User: The target is a response regulatory domain-containing protein from Cyanophyceae, and the design is an 84-residue minibinder.

Target sequence: MMSKKILVVDDDEAIREVIKSCLEELAAWEVLLAASGLEGLRIANSEPLDAILLDISMPEMNGIEMLRKLQENYPAREIPVFLLTGRVLSGDRQPFLQLPQVVGVIVKPFNAIKLVEQVAHCLGWKLEFL

Starting binder: SKRRRRVYEKVFEILLRLYERYIANGGSEEDLDEIVDVLNQLFGNIDDETKKEFKYILKNGHKMSPAEFLKKLPDFMDKLIEQA

Here is the predicted structure of the unmutated complex.
């Protein structure tokens, strides 16, 4: 079974590190980190990613802007995206939940240990260690 | 499980680094909130009483001997791990 390569985009360093630890230890996935949508977009255009976990509430080049820009370019527009979001999304963010690239929404606060199972289940990936 | 325990150990190291920053920055509420967010991220919906206990330990850690703090924080984490 090939290891998966996951990009985690979140502006909170500690939260990125927690997610990375869970994905690496529980699933043996390779995890790349980005602190901003701009950094995330550069990585997504240069790395063969299997999925992206994207915080859509980041300031500056926020997650929605990153998502929009991913749609503009092949092959980045084919990478499955899980949105990480505060509570209930409403208003101008609701249309982005309908994009084919968005395969799931994970509401904060979420249990990072269970995140591995959510991602694997949604994408049909087998987990060796669970 | 063994792998879950290793995750908890790595997260504990993250919490200690954040605590050191909290102290170095003079006890800012923003740094304290970040520490609480890490805990929530690992265990999910932690109740308000548990959050209050955690914040109390962190806010009063500078008033404790180093030996006392190094006991209270790990003991608290062990309780959470056993509940998970």
């Amino acid at each position: 079974m090939m290891s998966k390569k996951i990009l985690v985009v979140d502006d909170d360093e500690a939260i990125r590190e927690v997610i990375k630890s869970c994905l690496e230890e529980l699933a043996a996935w390779e995890v790349l980190l980005a602190a901003s949508g701009l950094e995330g977009l550069r990585i997504a255009n240069s790395e063969p990613l299997d999925a992206i976990l994207l915080d859509i509430s980041m300031p500056e080049m926020n997650g929605i802007e990153m998502l929009r820009k991913l749609q503009e370019n092949y092959p980045a527009r084919e990478i499955p995206v899980f949105l990480l979001t505060g509570r209930v999304l409403s208003g101008d963010r609701q249309p982005f939940l309908q994009l084919p690239q968005v395969v799931g929404v994970i509401v904060k606060p979420f249990n990072a240990i269970k995140l591995v199972e959510q991602v694997a289940h949604c994408l049909g990936w087998k987990l060796e260690f669970l | 499980s063994k792998r879950r325990r290793r995750v908890y150990e790595k997260v504990f190291e993250i919490l200690l680094r954040l605590y050191e920053r909290y102290i170095a920055n003079g006890g800012s509420e923003e740094d304290l909130d970040e520490i609480v967010d890490v805990l929530n991220q690992l265990f999910g919906n932690i109740d308000d009483e548990t959050k209050k206990e955690f914040k109390y330990i962190l806010k009063n850690g500078h008033k404790m001997s180093p030996a006392e703090f190094l006991k209270k924080l790990p003991d608290f984490m062990d309780k959470l791990i056993e509940q998970a």

What is the site like?

Model: It combines a helical stretch, from Ala14 to Leu26, with a loop from Pro109 to Ile113. Nonpolar target residues such as Val18 and Ile113 lie alongside acidic ones such as Asp12 and Glu25. The binder meets them mainly with helices 1 and 2. All structures and outcomes here are computed predictions, not laboratory measurements.

User: What do the binder replacements Lys10→Asn and Gly44→Val do?

Model: Computed binding is about unchanged, so the starting design remains the baseline. In helix 1, Asn10 trades lysine's salt bridge with target Glu25 for a hydrogen bond to Ser21. In a loop, Val44 rests against target Phe110 and Asn111, which glycine only grazes. Gain and loss may cancel.

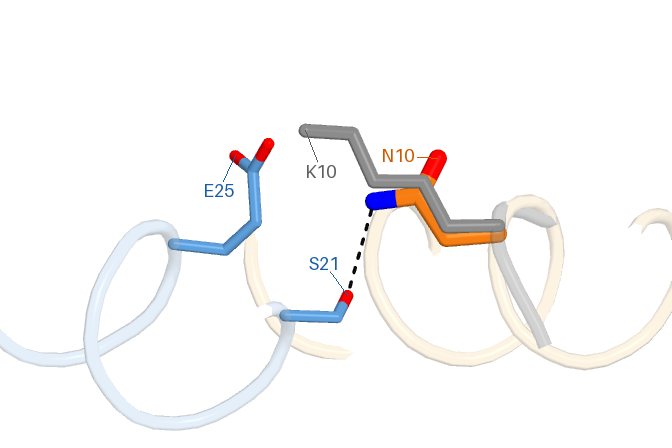
Lys10→Asn, with the old side chain gray, the new one orange, and target Ser21 and Glu25 blue. Here and below, any dashes link polar atoms that lie close in one sampled model; some don't hold up in repeat predictions, and the text doesn't count them.

User: What about Glu34→Ala, Asp37→Ser, Val38→Gln and Leu42→Arg?

Model: They are predicted to destabilize the complex greatly, leaving no reliable placement for the binder. Helix 2 sheds acidic groups near target Asp12, but polar side chains replace the nonpolar ones touching target Ala14 and Ile113, which probably costs more.

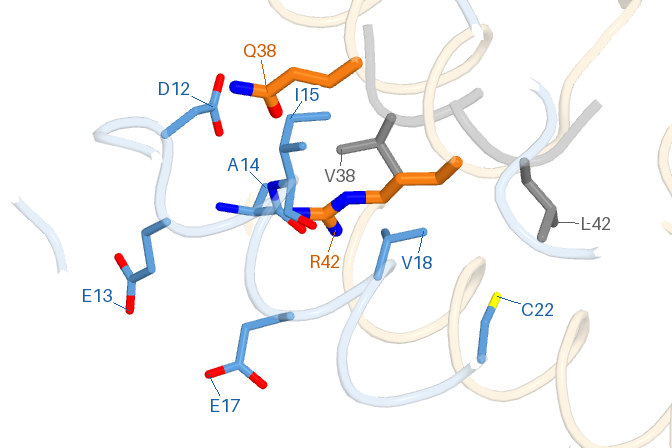
Leu42→Arg and Val38→Gln, overlaid on the baseline pose near target Ala14, Ile15 and Val18.

User: And Arg3→Thr with Gln41→Tyr?

Model: The predicted effect is negative. Thr3 touches target Leu26 but gives up arginine's contact with Phe129 and hydrogen bond to the Glu25 backbone. Tyr41 reaches target Lys108 and Pro109 while leaving Val18. New contacts elsewhere, including a salt bridge from binder Arg21 to target Glu13, apparently do not compensate.

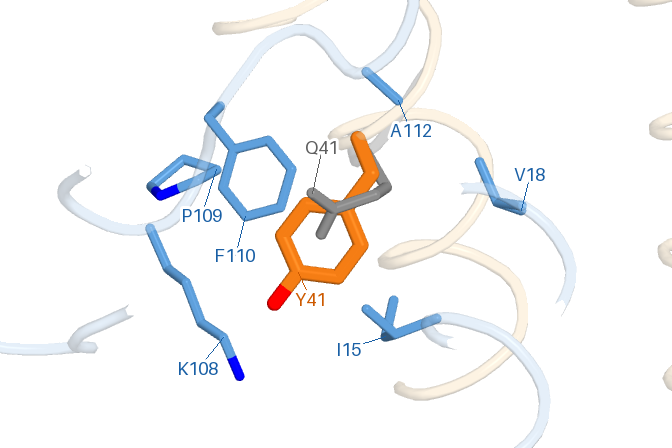
Gln41→Tyr with target Ile15, Val18, Lys108, Pro109 and Phe110.

User: How does Leu18→Trp fare alone?

Model: Computed binding goes down. Both side chains touch target Ala14 from helix 1, and the design even gains contacts elsewhere, so the contacts do not explain the result. Tryptophan may be too bulky here.

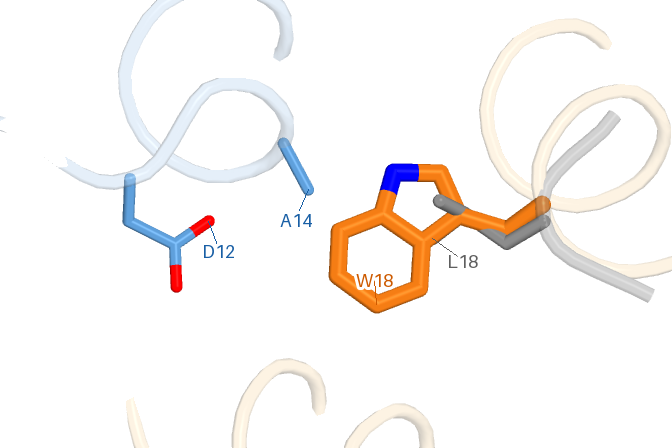
Leu18→Trp beside target Asp12 and Ala14.

User: What happens with Arg4→Leu, Leu18→Met, Asn40→Thr and Leu42→Asp?

Model: The modelled interface deteriorates sharply, and the binder's position becomes uncertain. Asp42 is a plausible culprit, since it puts a charge where leucine meets target Ile113, and taking a charge out of water is costly. The design does not isolate it, though.

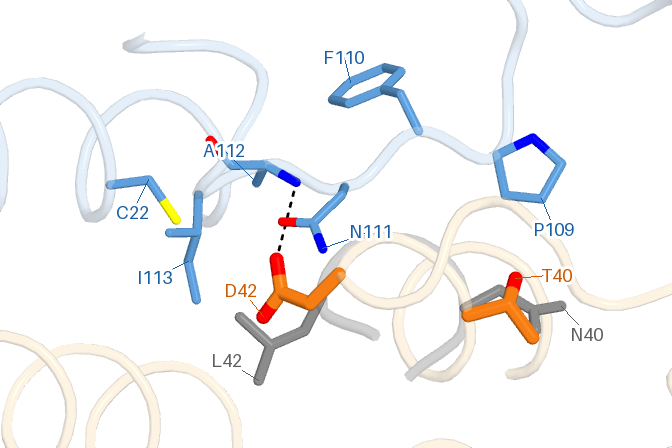
Leu42→Asp and Asn40→Thr near target Pro109, Phe110 and Ile113.

User: What about Tyr8→Met, Leu18→Arg, Glu34→Phe and Gly44→Phe?

Model: This set is expected to hurt badly. Arg18 forms a salt bridge with target Glu13, and both phenylalanines find contacts. However, position 8 loses target Ile113, while binder Val11 and Ile14 lose target Val18. Those nonpolar contacts from helix 1 may matter more than the additions.

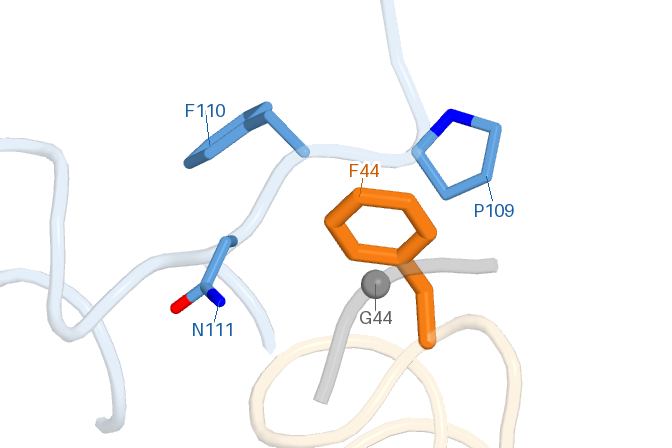
Gly44→Phe with target Pro109, Phe110 and Asn111.

User: And Lys10→Tyr, Leu18→Ile, Leu42→Phe and Phe43→Tyr?

Model: The predicted effect is strongly negative, with no dependable arrangement to inspect. Tyr10 cannot keep the salt bridge to target Glu25, and Phe42 may crowd target Ile113, but both explanations are inferences.

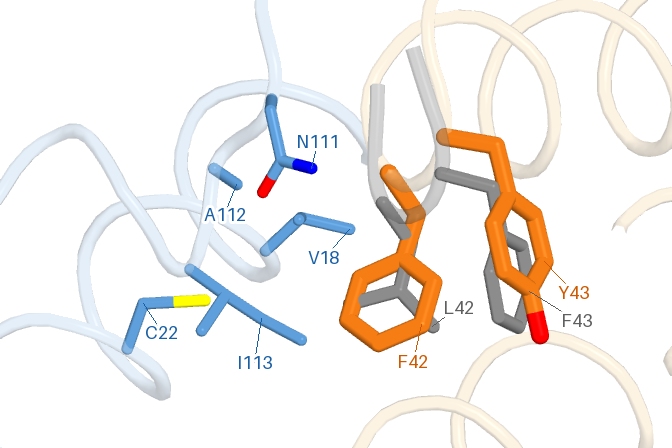
Leu42→Phe and Phe43→Tyr near target Val18, Asn111 and Ile113.

User: What comes of Ile14→Met and Arg21→Tyr?

Model: Computed binding drops steeply, and the binder cannot be placed with confidence. In the baseline's helix 1, Ile14 lies against target Glu17 and Val18, while Arg21 only brushes Glu13. Losing either the branched shape or the positive charge near this acidic surface could be responsible.

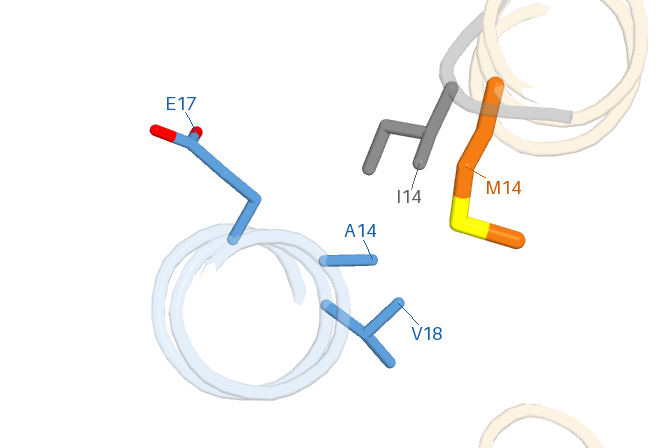
Ile14→Met, overlaid on the baseline pose beside target Ala14, Glu17 and Val18.

User: How about Arg6→Met, Glu34→Ile, Val38→Thr and Leu42→Glu?

Model: These are predicted to destabilize the complex severely, and the new contacts are uncertain. Methionine cannot replace Arg6's salt bridge to target Glu25, and Glu42 brings a charge to the position facing nonpolar target Ile113. Both plausibly contribute.

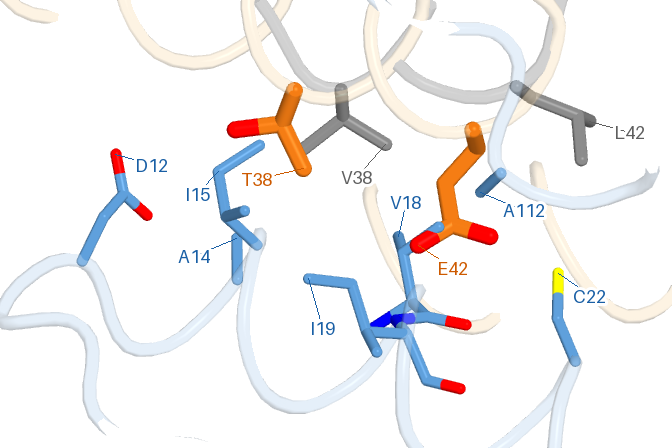
Leu42→Glu and Val38→Thr, overlaid on the baseline pose near target Ala14, Val18 and Ala112.

User: What do Arg4→Leu, Gln41→Thr, Lys71→Glu and Phe76→Leu do?

Model: The modelled interface improves, and this design becomes the baseline. Leu4 keeps the contact with target Ile113, now with a nonpolar side chain. The smaller Thr41 retains target Ile15, Val18 and Phe110 and the backbone hydrogen bond with Ala112, while binder Val38 gains target Val18. Helix 2 may fit more snugly. Positions 71 and 76, in helix 4, make no lasting target contact, but no replacement can be credited individually.

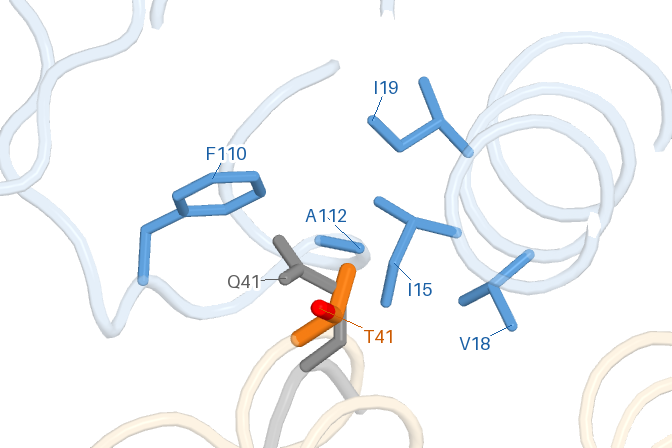
Gln41→Thr among target Ile15, Val18, Phe110 and Ala112.

User: And Phe43→Leu alone?

Model: It is expected to help, and it joins the baseline. This helix 2 position keeps its backbone hydrogen bond to target Asn111. Elsewhere, binder Lys10 gains a salt bridge with target Glu24, and binder Val11 loses target Val18. The smaller side chain may act indirectly, by letting the helices settle differently.

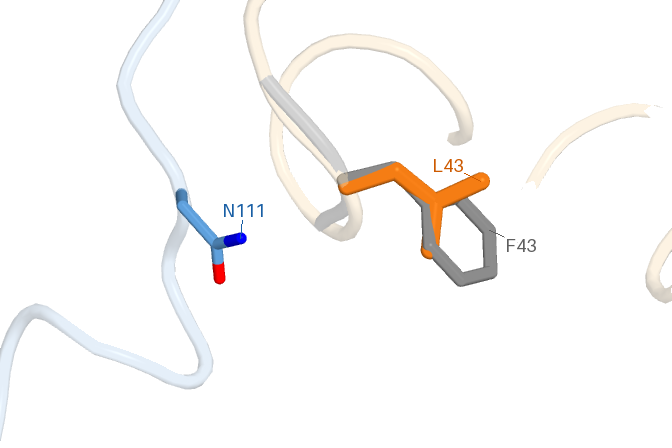
Phe43→Leu beside target Asn111.

User: What about Arg3→Lys, Arg6→Gln, Arg17→Gln and Asp37→Arg?

Model: Computed binding goes far down. Lys3 and Arg37 form salt bridges with target Glu128 and Asp12, respectively. But the bridges from binder Arg6 to target Glu25 and binder Arg17 to target Glu17 disappear, as does position 3's contact with target Phe129. The original helix 1 pairings seem more valuable.

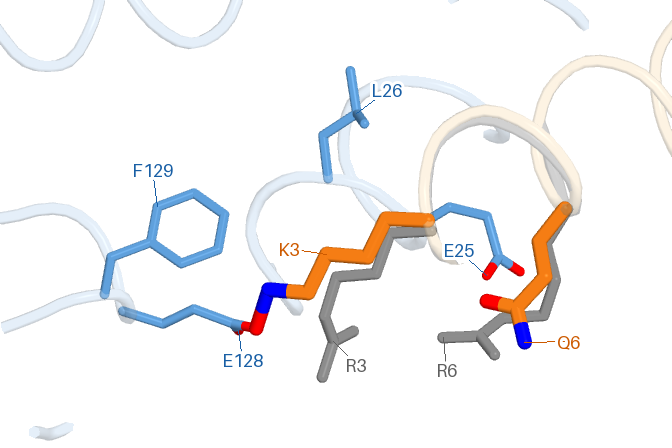
Arg3→Lys and Arg6→Gln with target Glu25, Leu26, Glu128 and Phe129.

User: How do Lys10→Arg and Asn40→Gln fare?

Model: The pair is predicted to stabilize the complex, and both carry forward. Arg10 keeps the salt bridges to target Glu24 and Glu25 and adds a hydrogen bond to Ser21, as arginine's broad charged group can serve several partners. Gln40 still touches target Pro109. Binder Val11 and Thr41 regain target Val18, and binder Gly44 gains a backbone hydrogen bond with target Phe110. Either replacement could drive the gain.

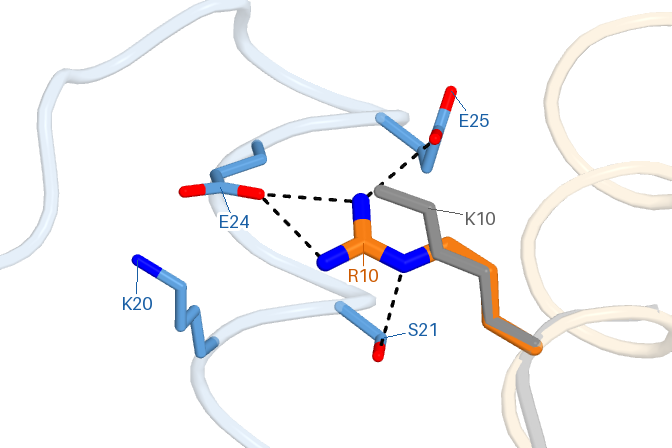
Lys10→Arg with target Ser21, Glu24 and Glu25.

User: And Arg6→Ala, Val7→Ile, Glu34→Asp and Leu42→Ala?

Model: The modelled interface deteriorates greatly. Ile7 additionally reaches target Ile113, but Ala6 loses the salt bridge to Glu25, and Ala42 only skims Val18 and Ile113. Asp34 remains near the like-charged target Asp12. The alanines are probably too short to maintain the interface.

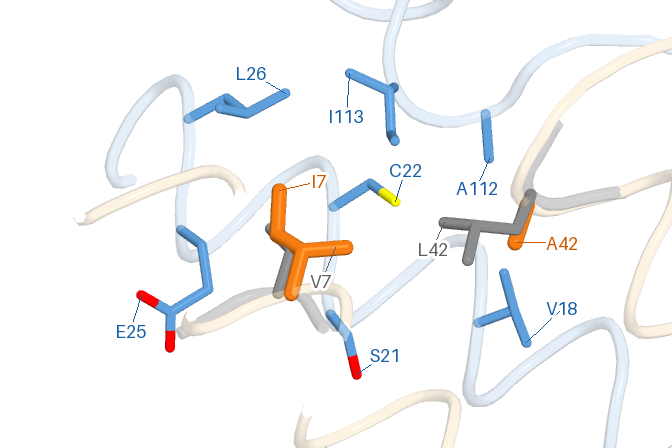
Val7→Ile and Leu42→Ala near target Val18, Cys22, Leu26 and Ile113.

User: What does Leu4→Val do?

Model: The predicted effect is roughly neutral, so the baseline keeps Leu4. Valine loses target Ile113 and only brushes Leu26. The contact between binder Leu42 and target Val18 also goes, as does Gly44's backbone hydrogen bond. The contacts do not explain this tolerance.

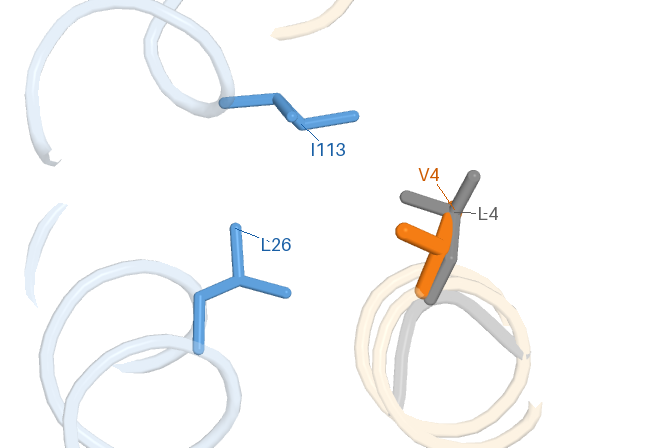
Leu4→Val with target Leu26 and Ile113.

User: How about Arg17→Asp, Asp37→Asn, Leu42→Val and Pro74→Arg?

Model: Together they are expected to hurt. Asn37 removes a like charge near target Asp12, Val42 still touches target Val18 and Ile113, and Arg74 has no steady target partner. However, Asp17 forfeits the salt bridge to target Glu17, and binder Val38, Gln40 and Gly44 lose contacts. These losses may outweigh the eased repulsion.

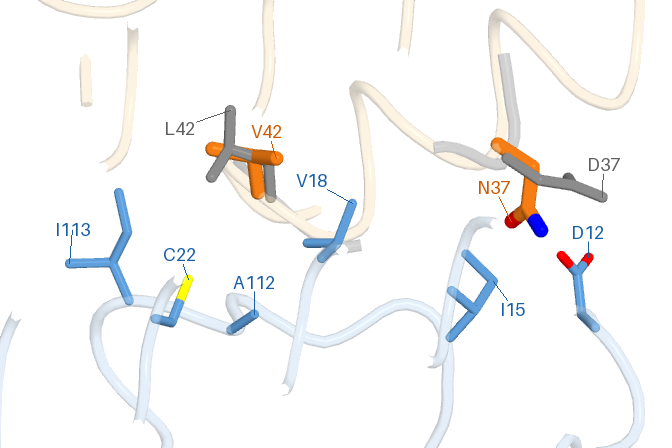
Leu42→Val and Asp37→Asn near target Asp12, Val18 and Ile113.

User: And Leu4→Met with Val7→Arg?

Model: Computed binding falls sharply. Met4 leaves target Ile113, and Arg7 loses target Cys22. Binder Arg3 and Arg6 also separate from target Phe129 and Glu25, respectively. A long, charged side chain in valine's place may dislodge this end of helix 1.

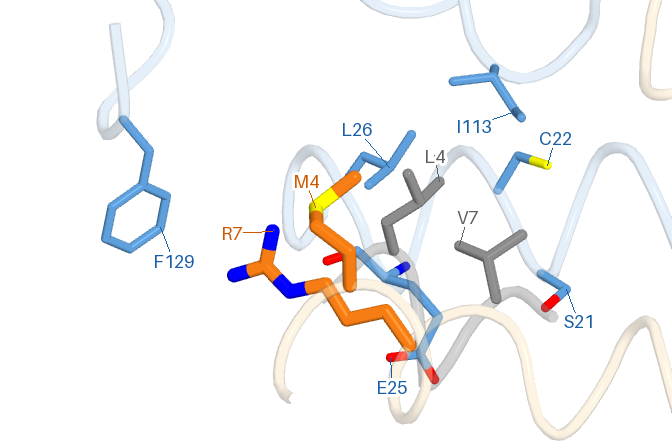
Val7→Arg and Leu4→Met near target Cys22, Glu25, Leu26 and Ile113.

User: Which design is best overall?

Model: It is the one carrying Arg4→Leu, Lys10→Arg, Asn40→Gln, Gln41→Thr, Phe43→Leu, Lys71→Glu and Phe76→Leu. Its computed binding is far above the start's, and its interface is confidently predicted.

Final binder: SKRLRRVYERVFEILLRLYERYIANGGSEEDLDEIVDVLQTLLGNIDDETKKEFKYILKNGHKMSPAEFLEKLPDLMDKLIEQA

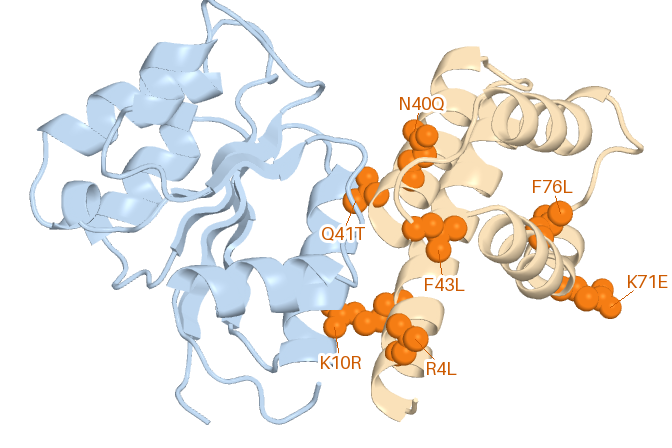
The final complex, with the target pale blue, the binder pale orange, and side chains that differ from the start as orange spheres.

User: What does this target want from a binder?

Model: The predictions favor a nonpolar center of moderately sized side chains. Binder Val7 meets target Cys22 and Leu26. Binder Val11, Ile14, Val38 and Leu42 gather around target Val18, while binder Leu4 and Tyr8 cover target Ile113, although position 4 also tolerates valine.

Along helix 1, they favor positive charges, with Arg6, Arg10 and Arg17 facing the target's glutamates. Around the end of helix 2, Thr41, Leu43 and Gly44 make backbone hydrogen bonds to the target's loop, and leucine is preferred over phenylalanine at position 43.

They argue against tryptophan at binder position 18. Less certainly, because the replacements come in groups, they also argue against arginine at position 7, removing Arg6 or Arg17, and making Leu42 charged, bulkier or smaller. Easing repulsion near target Asp12 or adding contacts elsewhere brings no predicted gain when it comes with those changes.